# A nanobody interface for an AlpA family regulator

An arginine stood on a loop of the target, an AlpA family transcriptional regulator from Cellvibrionales, just ahead of two leucines and a proline. Arginine can offer a partner both a charged tip for salt bridges and a long stem for packing.

Target sequence: MSKDKDPHKVSAQDRRLIRLREVQKLTGLSRSYVYELVKRRLLPQPVALVPGGTSRAWVESEILDFIDQRIAERDLEVSHVEAA

Starting nanobody sequence: DVQLVESGGGLVQPGGSLRLSCAASGFTLSEYTMGWFRQAPGKEREFIGAIRGFTGSTYYAVSEKGRFTISRDNSKNTLYLQMNSLRPEDTAVYYCAAGSPRLWYAYSESDYDYWGQGTLVTVSS

In silico complex, binder last:
């Protein structure tokens, strides 16, 4: 399967793994709420840092994409209420 | 009104390729999560994969191992499913569907609100 994006856009140099503290910083979410949203499939699922290990991190670009989708949904909702 | 119309199905030989299209009207396709499902005779509808609204990132059912690729053309408001290395067990009615962009992973029928009528793909020699 081809890579989902152009190789330069998803290369190792363009990727960062971030831990829970940084996810909280970027999103403003509490620790428990981050895990609640993962459980509900509303936030990107974390990755294991070592195969079979328990240490978890998130792909930073996926968290940023989540934020972009929240903004886009707000903008769509705002456009819908202006006619009322 | 919201409408999804699949096309591009037909008869294809094993090992062949086929590209399905899903034309959307009544909404902007790139603002929704768009998914592909299929249903073989006597089976439940099976998730293939999806493309997220806005960002356009894709994800696929674990069972799909790189033979199928989802893409979209926002200028044509059209979703695509590229199917390669087709096998007789890929014979099914293929459906596109639209759902909320709020779910990061939308993989069940209940996650999607609007459905096309389906297009039949038959893989047989």
């Amino acid at each position: 399967m081809s890579k989902d994006k152009d190789p330069h856009k998803v290369s190792a140099q363009d990727r960062r793994l971030i831990r829970l503290r940084e996810v909280q910083k970027l999103t403003g979410l509490s620790r428990s709420y981050v895990y609640e949203l993962v459980k509900r499939r509303l936030l990107p699922q974390p990755v294991a840092l070592v195969p079979g290990g328990t240490s978890r991190a998130w792909v930073e670009s996926e968290i940023l994409d989540f934020i972009d989708q929240r903004i886009a949904e707000r903008d769509l909702e705002v456009s819908h209420v202006e006619a009322a | 009104d919201v409408q999804l119309v699949e096309s591009g199905g037909g008869l294809v030989q094993p090992g062949g390729s086929l590209r399905l299209s899903c034309a959307a009207s009544g909404f902007t396709l790139s603002e929704y999560t768009m998914g592909w499902f299929r249903q073989a005779p006597g089976k439940e509808r099976e998730f293939i994969g999806a493309i997220r609204g806005f960002t356009g990132s894709t994800y696929y059912a674990v069972s799909e191992k790189g033979r199928f690729t989802i893409s979209r053309d926002n200028s044509k408001n059209t979703l695509y499913l590229q199917m390669n290395s087709l096998r007789p067990e890929d014979t099914a009615v293929y459906y596109c569907a639209a759902g909320s962009p709020r779910l990061w992973y939308a993989y069940s029928e209940s996650d999607y609100d609007y459905w096309g009528q389906g297009t039949l793909v038959t893989v047989s020699s």

None of these nanobodies was made or assayed, and all structures and effects on binding are predictions. Residues are numbered sequentially along each chain, without an antibody numbering scheme. Each design was built from, and compared with, the best nanobody so far, called the incumbent.

## The CDR3 loop

The first design changed Arg102 to Gln and Tyr107 to Ile in CDR3, the nanobody's third binding loop, and predicted binding stayed about the same. Neither version had a reliable position on the target, so contacts could not explain the result. The starting nanobody remained the incumbent.

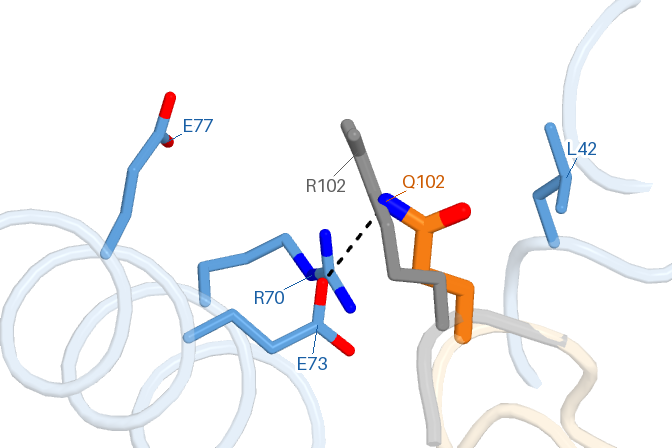
Arg102 to Gln, with the old side chain in gray, the new one in orange, and target Leu42, Arg70, Glu73 and Glu77 in blue. Only one of the repeated predictions is pictured each time, with dashes for its possible hydrogen bonds; the text goes by what most predictions agree on, which may be fewer bonds.

Changing Phe54 to Met in CDR2, along with Trp104 to Val and Tyr105 to Trp, gave a predicted loss. Two aromatic rings were removed and another enlarged, but with both complexes uncertain, the cause could not be traced. The design was dropped.

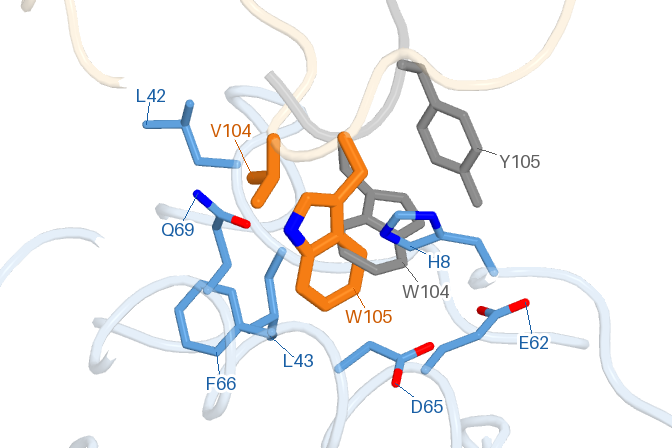
Trp104 to Val and Tyr105 to Trp, with target Leu42, Leu43, Glu62, Asp65 and Phe66.

Arg102 to Gln with Trp104 to Phe produced a large predicted gain, and this design became the incumbent. Where the starting nanobody had no dependable contacts, this one took up a defined position. Phe104 formed a main-chain hydrogen bond with the backbone of target Arg41 and nestled against target Leu43, Pro44, Glu62, Asp65 and Phe66. Gln102 only grazed target Arg41, Leu42, Arg70 and Glu73.

A phenyl ring plausibly fitted this partly hydrophobic patch better than the larger indole, while glutamine may have relieved repulsion from the target's arginines. Neither replacement could take sole credit, because the earlier appearance of Gln102 had come with Ile107, which might have masked a benefit.

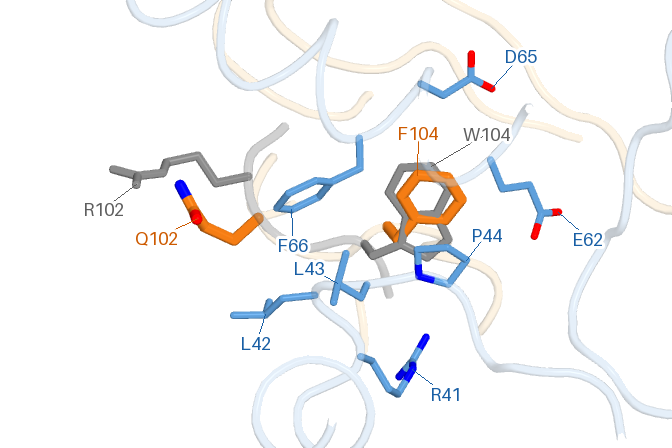
Trp104 to Phe and Arg102 to Gln, with target Arg41, Leu43, Pro44, Glu62, Asp65 and Phe66.

## The CDR2 and CDR3 contact surfaces

With Thr55 to Ser, Gln102 to Asn and Phe104 to Tyr, the modelled interaction became much weaker. Thr55 had rested against target Asp68 and Gln69 and hydrogen-bonded to the latter, but the variant could not be placed reliably. Each replacement was conservative, removing a carbon or adding a hydroxyl, which suggested that the fit had little tolerance somewhere among these positions. The incumbent was kept.

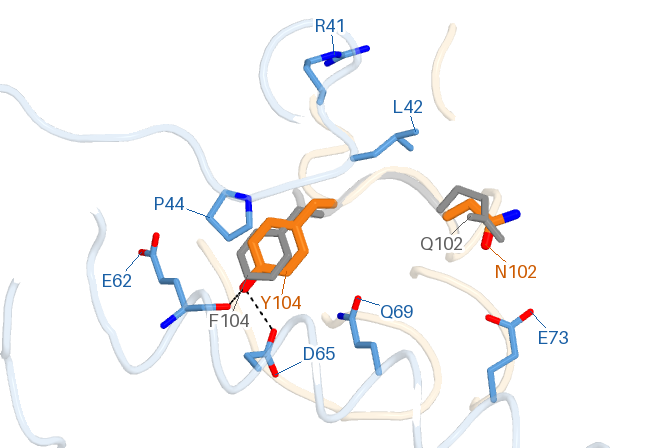
Phe104 to Tyr and Gln102 to Asn, with target Arg41, Pro44, Glu62, Asp65 and Glu73.

A design carrying Phe54 to Arg and Leu103 to Asp was far less likely to bind, by the model, and was discarded. Phe54 had lain along a target helix at Gln69, Ala72, Glu73 and Leu76, while Leu103 had leaned on target Arg41. No clear binding mode remained. Charged groups are costly to withdraw from water, so they may have been poor substitutes at these packing positions.

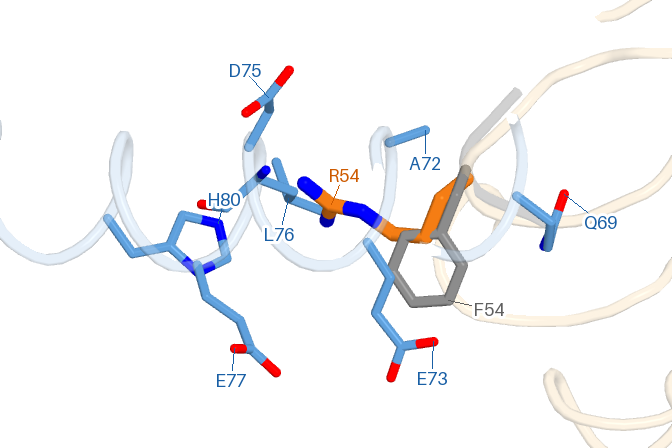
Phe54 to Arg, laid onto the incumbent's pose, with target Gln69, Ala72, Glu73 and Leu76.

Arg52 to Asn, Phe104 to Asn and Tyr105 to Met together brought a large predicted loss. In the incumbent, which was retained, Arg52 lay against target Gln69. Tyr105 made a backbone hydrogen bond to target Arg41, and both touched and hydrogen-bonded to target Glu62. The variant had no settled position, perhaps because asparagine could not fill the space of Phe104 and methionine lacked the ring and hydroxyl of Tyr105.

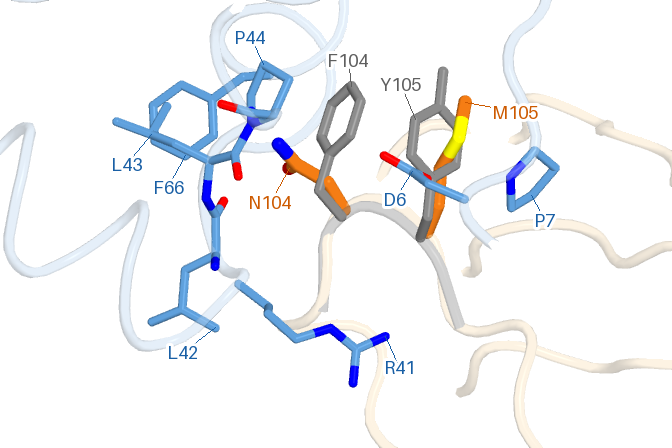
Phe104 to Asn and Tyr105 to Met, laid onto the incumbent's pose, with target Arg41, Leu43, Pro44 and Phe66.

The combination of Gln102 to Gly, Phe104 to Trp and Tyr107 to Ile was expected to reduce affinity sharply and was set aside. Tyr107 had contacted target Lys5, Asp6, Pro7 and Arg41, whereas the new contacts were uncertain. Tryptophan may have crowded the Phe104 site, although a more flexible loop or the missing tyrosine ring could also have been responsible.

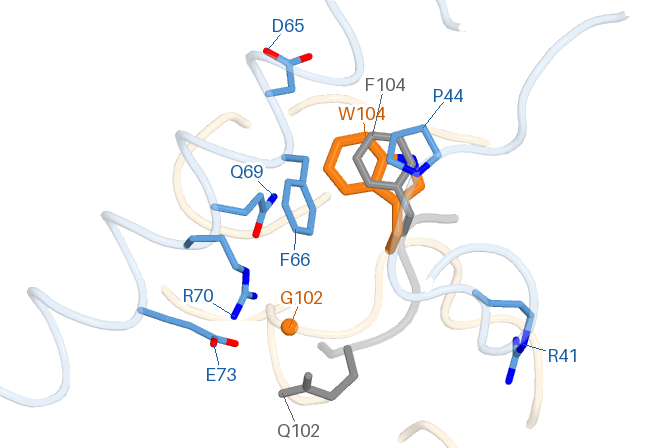
Phe104 to Trp and Gln102 to Gly, with target Arg41, Pro44, Phe66, Arg70 and Glu73.

Next came Leu103 to Val, Tyr105 to Gln and Tyr107 to Glu, and the modelled interaction weakened greatly. All three original residues had engaged target Arg41, and the variant lacked a convincing placement. The smaller side chains probably covered the arginine less well, and a new negative charge did not make up the difference. None was carried forward.

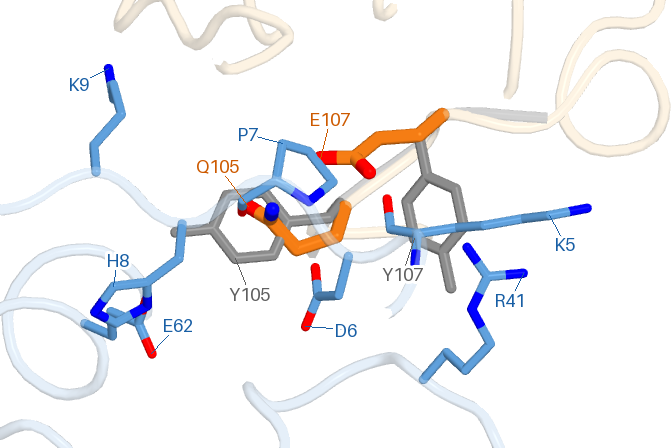
Tyr105 to Gln and Tyr107 to Glu, laid onto the incumbent's pose, with target Lys5, Asp6, Pro7, Arg41 and Glu62.

Thr58 to Trp, Gln102 to Leu and Phe104 to Leu led to a steep predicted loss, leaving the incumbent in place. Thr58 had made no lasting contact, and no trustworthy contacts emerged for the variant. Leucine kept position 104 hydrophobic but lacked a flat ring, so shape may have mattered, though the other replacements clouded that inference.

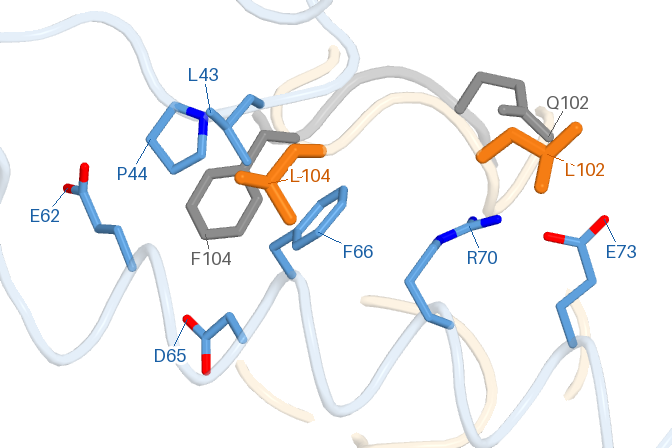
Phe104 to Leu and Gln102 to Leu, with target Leu43, Pro44, Phe66, Arg70 and Glu73.

After Gly53 to Ala, Gln102 to Asn and Phe104 to Tyr, the model judged binding much less likely, and the design was dropped. Gly53 had formed a backbone hydrogen bond to target Gln69, a close approach that even a methyl group might disturb. However, Asn102 and Tyr104 had now appeared together twice without a defined complex, so alanine could not be singled out.

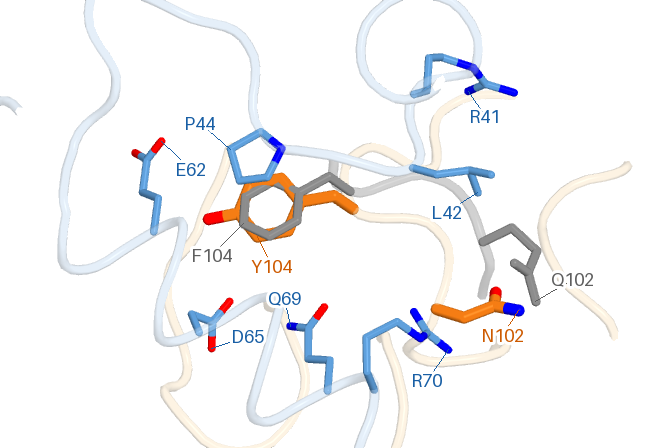
Phe104 to Tyr and Gln102 to Asn, with target Arg41, Pro44, Glu62, Asp65 and Arg70.

Pairing Thr55 to Glu with Phe104 to Met was expected to reduce affinity greatly, so the incumbent stood. The contacts of Thr55 and Phe104 gave way to an unresolved arrangement. Glutamate may have been repelled by target Asp68, and flexible methionine may have matched the patch around target Pro44 and Phe66 less well than a rigid ring.

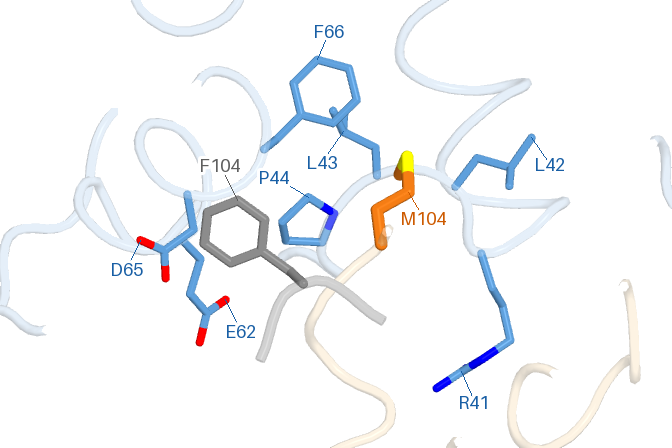
Phe104 to Met, with target Arg41, Leu43, Pro44, Glu62 and Phe66.

## The aromatic positions and their neighbors

Phe54 to Tyr, Tyr59 to Trp and Tyr107 to Glu gave a large predicted loss and were not kept. Here the complex could still be interpreted. Tyr54 met the same target residues as Phe54, namely Gln69, Ala72, Glu73 and Leu76. Trp59, however, lost the contact of Tyr59 with target Pro7, and Glu107 retained none of the packing of Tyr107. These missing contacts offered the simplest explanation, although a cost from the new hydroxyl at position 54 remained possible.

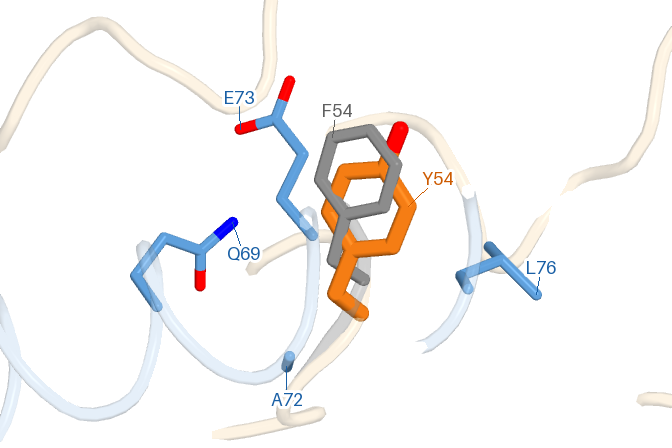
Phe54 to Tyr, with target Gln69, Ala72, Glu73 and Leu76.

When the replacements were Tyr105 to Asn and Tyr107 to Thr, the modelled interaction again grew far weaker, and the incumbent was retained. The tyrosines had between them reached target Arg41, Glu62 and the stretch from Lys5 to Pro7, whereas the variant found no reliable seat. Both new residues could form hydrogen bonds, so the reach or aromatic surface of at least one tyrosine appeared to matter.

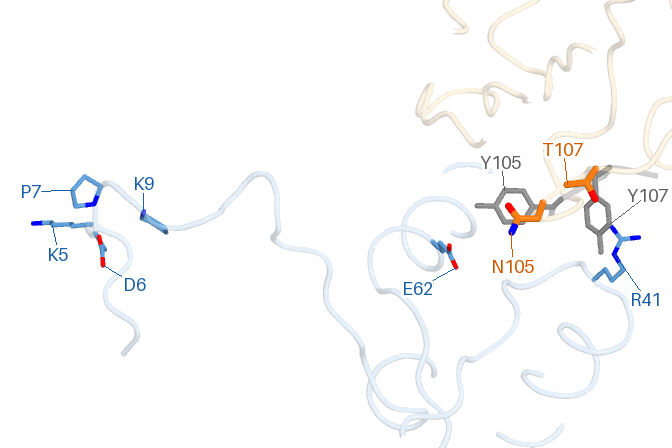
Tyr105 to Asn and Tyr107 to Thr, with target Lys5, Asp6, Pro7, Arg41 and Glu62.

Leu103 to His with Phe104 to Arg made binding far less likely in the model, and the pair was rejected. The old side chains had supplied nonpolar surface to the target loop, and the new ones could not be located with confidence. Arginine would presumably have brought a charge against target Leu43 and Phe66, close to the like charge of target Arg41.

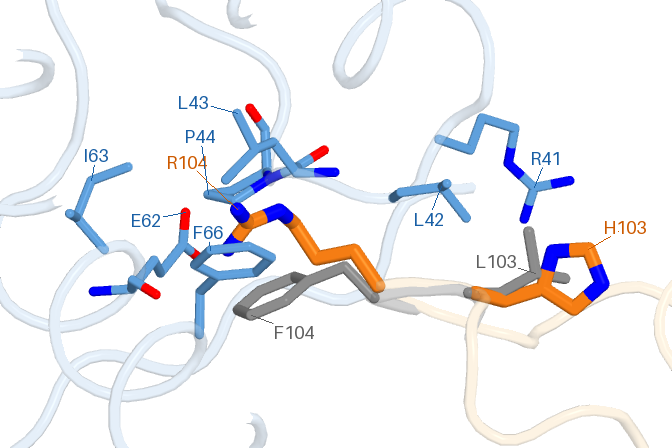
Phe104 to Arg and Leu103 to His, laid onto the incumbent's pose, with target Arg41, Leu43, Pro44 and Phe66.

## The CDR1 edge

Glu31 to Phe in CDR1, combined with Gly53 to Tyr and Thr58 to Trp, caused a large predicted loss and was not adopted. Glu31 had rested on target Leu76, a reasonable partner for phenylalanine, yet the variant had no well-defined orientation. One possible cause was the bulk of Tyr53 where glycine had hydrogen-bonded to target Gln69.

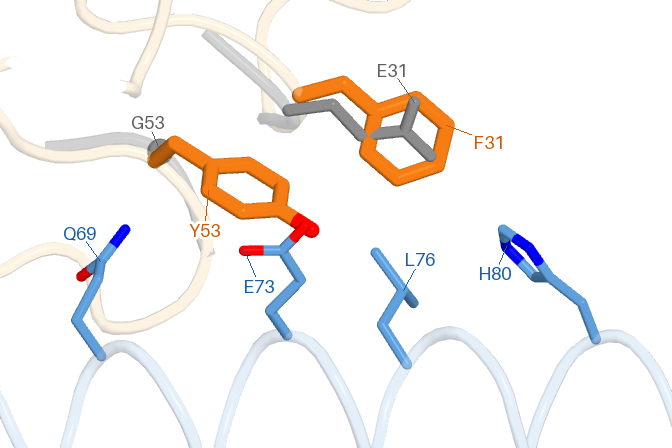
Gly53 to Tyr and Glu31 to Phe, laid onto the incumbent's pose, with target Gln69, Glu73, Leu76 and His80.

Ser30 to Arg, Glu31 to Thr and Ser100 to Asn were together expected to enhance affinity, and this design became the incumbent. Arg30 brushed target Leu76, where serine had made no regular contact, while Thr31 touched that leucine more lightly than glutamate had. Position 100 had no persistent partner before or after. These contacts did little to explain the gain. A more positive CDR1 may have suited the acidic target helix, but no replacement was examined alone.

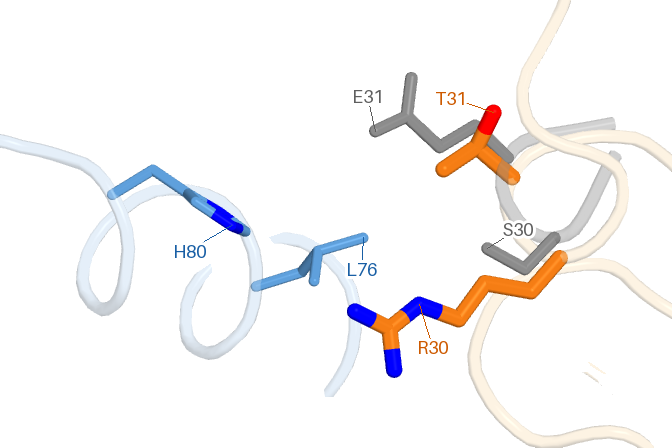
Glu31 to Thr and Ser30 to Arg, with target Leu76 and His80.

## The surface around target Arg41

On this new background, Phe104 to Lys and Tyr107 to Ile made the modelled interaction much weaker and were discarded. Phe104 had still occupied its patch, and Tyr107 had lain against target Arg41, but the variant's placement was uncertain. As with arginine earlier, a charged chain at position 104 probably suited the nonpolar part of the site poorly, and Ile107 may have added to the cost.

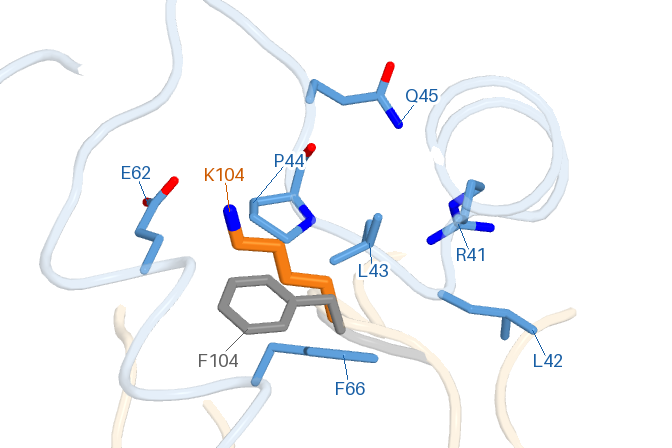
Phe104 to Lys, laid onto the incumbent's pose, with target Arg41, Leu43, Pro44, Glu62 and Phe66.

Thr55 to Ser, Phe104 to Tyr and Asp111 to Glu resulted in a large predicted loss, and the incumbent stayed. The nanobody shifted on the target. Tyr104 kept the main-chain bond with target Arg41 and gained hydrogen bonds to target Asp65 and the backbone of target Glu62, but no longer pressed against target Leu43, Asp65 or Phe66. Nanobody Tyr105 also lost its packing against target Glu62.

Ser55 still hydrogen-bonded to target Gln69, but gave up the backbone bond to that residue and the contact with target Asp68. Glu111 preserved the salt bridge that Asp111 had made with target Arg41. One reading was that the new hydroxyl drew the ring toward polar partners at the expense of hydrophobic packing, though the other replacements may have contributed.

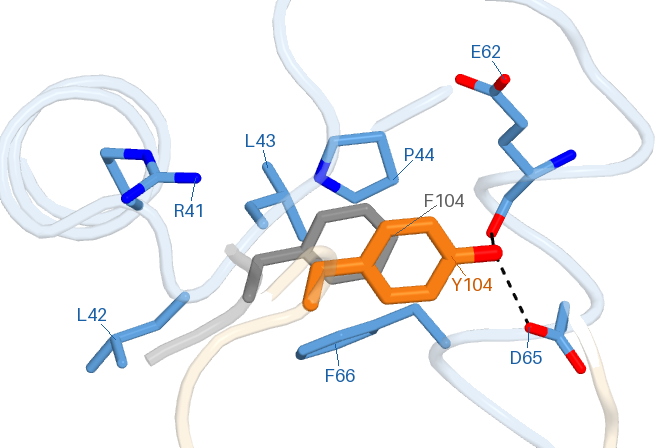
Phe104 to Tyr, with target Arg41, Leu43, Pro44, Glu62, Asp65 and Phe66.

## The interface as a whole

The best design carried Ser30 to Arg, Glu31 to Thr, Ser100 to Asn, Arg102 to Gln and Trp104 to Phe. It showed a large predicted gain over the starting nanobody, with moderate confidence in the modelled interface.

Final nanobody sequence: DVQLVESGGGLVQPGGSLRLSCAASGFTLRTYTMGWFRQAPGKEREFIGAIRGFTGSTYYAVSEKGRFTISRDNSKNTLYLQMNSLRPEDTAVYYCAAGNPQLFYAYSESDYDYWGQGTLVTVSS

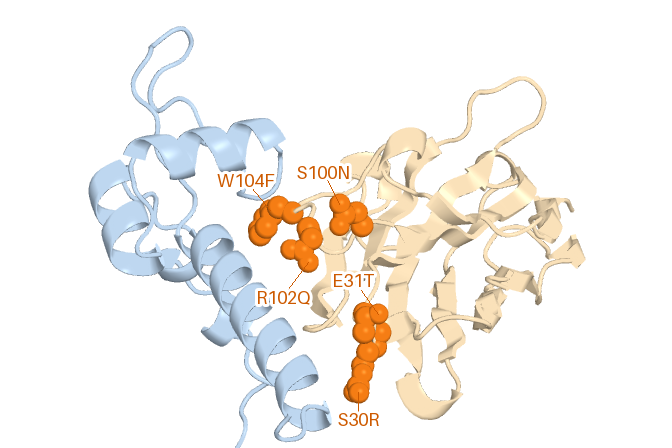
The whole final complex, with the target in pale blue, the nanobody in pale orange, and side chains that differ from the start as orange spheres.

The predictions favored a binder with phenylalanine at position 104, its backbone bonded to target Arg41 and its ring among target Leu43, Pro44 and Phe66. Around that arginine, they favored nonpolar Leu103, aromatic Tyr105 and Tyr107, and an acidic residue at position 111. In the best design, Tyr105 also hydrogen-bonded to target Glu62, and the neutral amide of Gln102 suited a position that hydrogen-bonded to both target Arg70 and Glu73.

Along the target helix, the favored CDR2 set Arg52, a compact Gly53 and a hydrogen-bonding Thr55 against target Gln69, with the ring of Phe54 over target Ala72, Glu73 and Leu76. A more positive CDR1 edge may have helped.

The predictions disfavored designs that put charges at binder positions 54, 55, 103 or 104, enlarged Gly53, shrank the CDR3 tyrosines, or exchanged Phe104 even for another aromatic residue. Because replacements always came in groups, these preferences were firmer for the combinations than for any single position.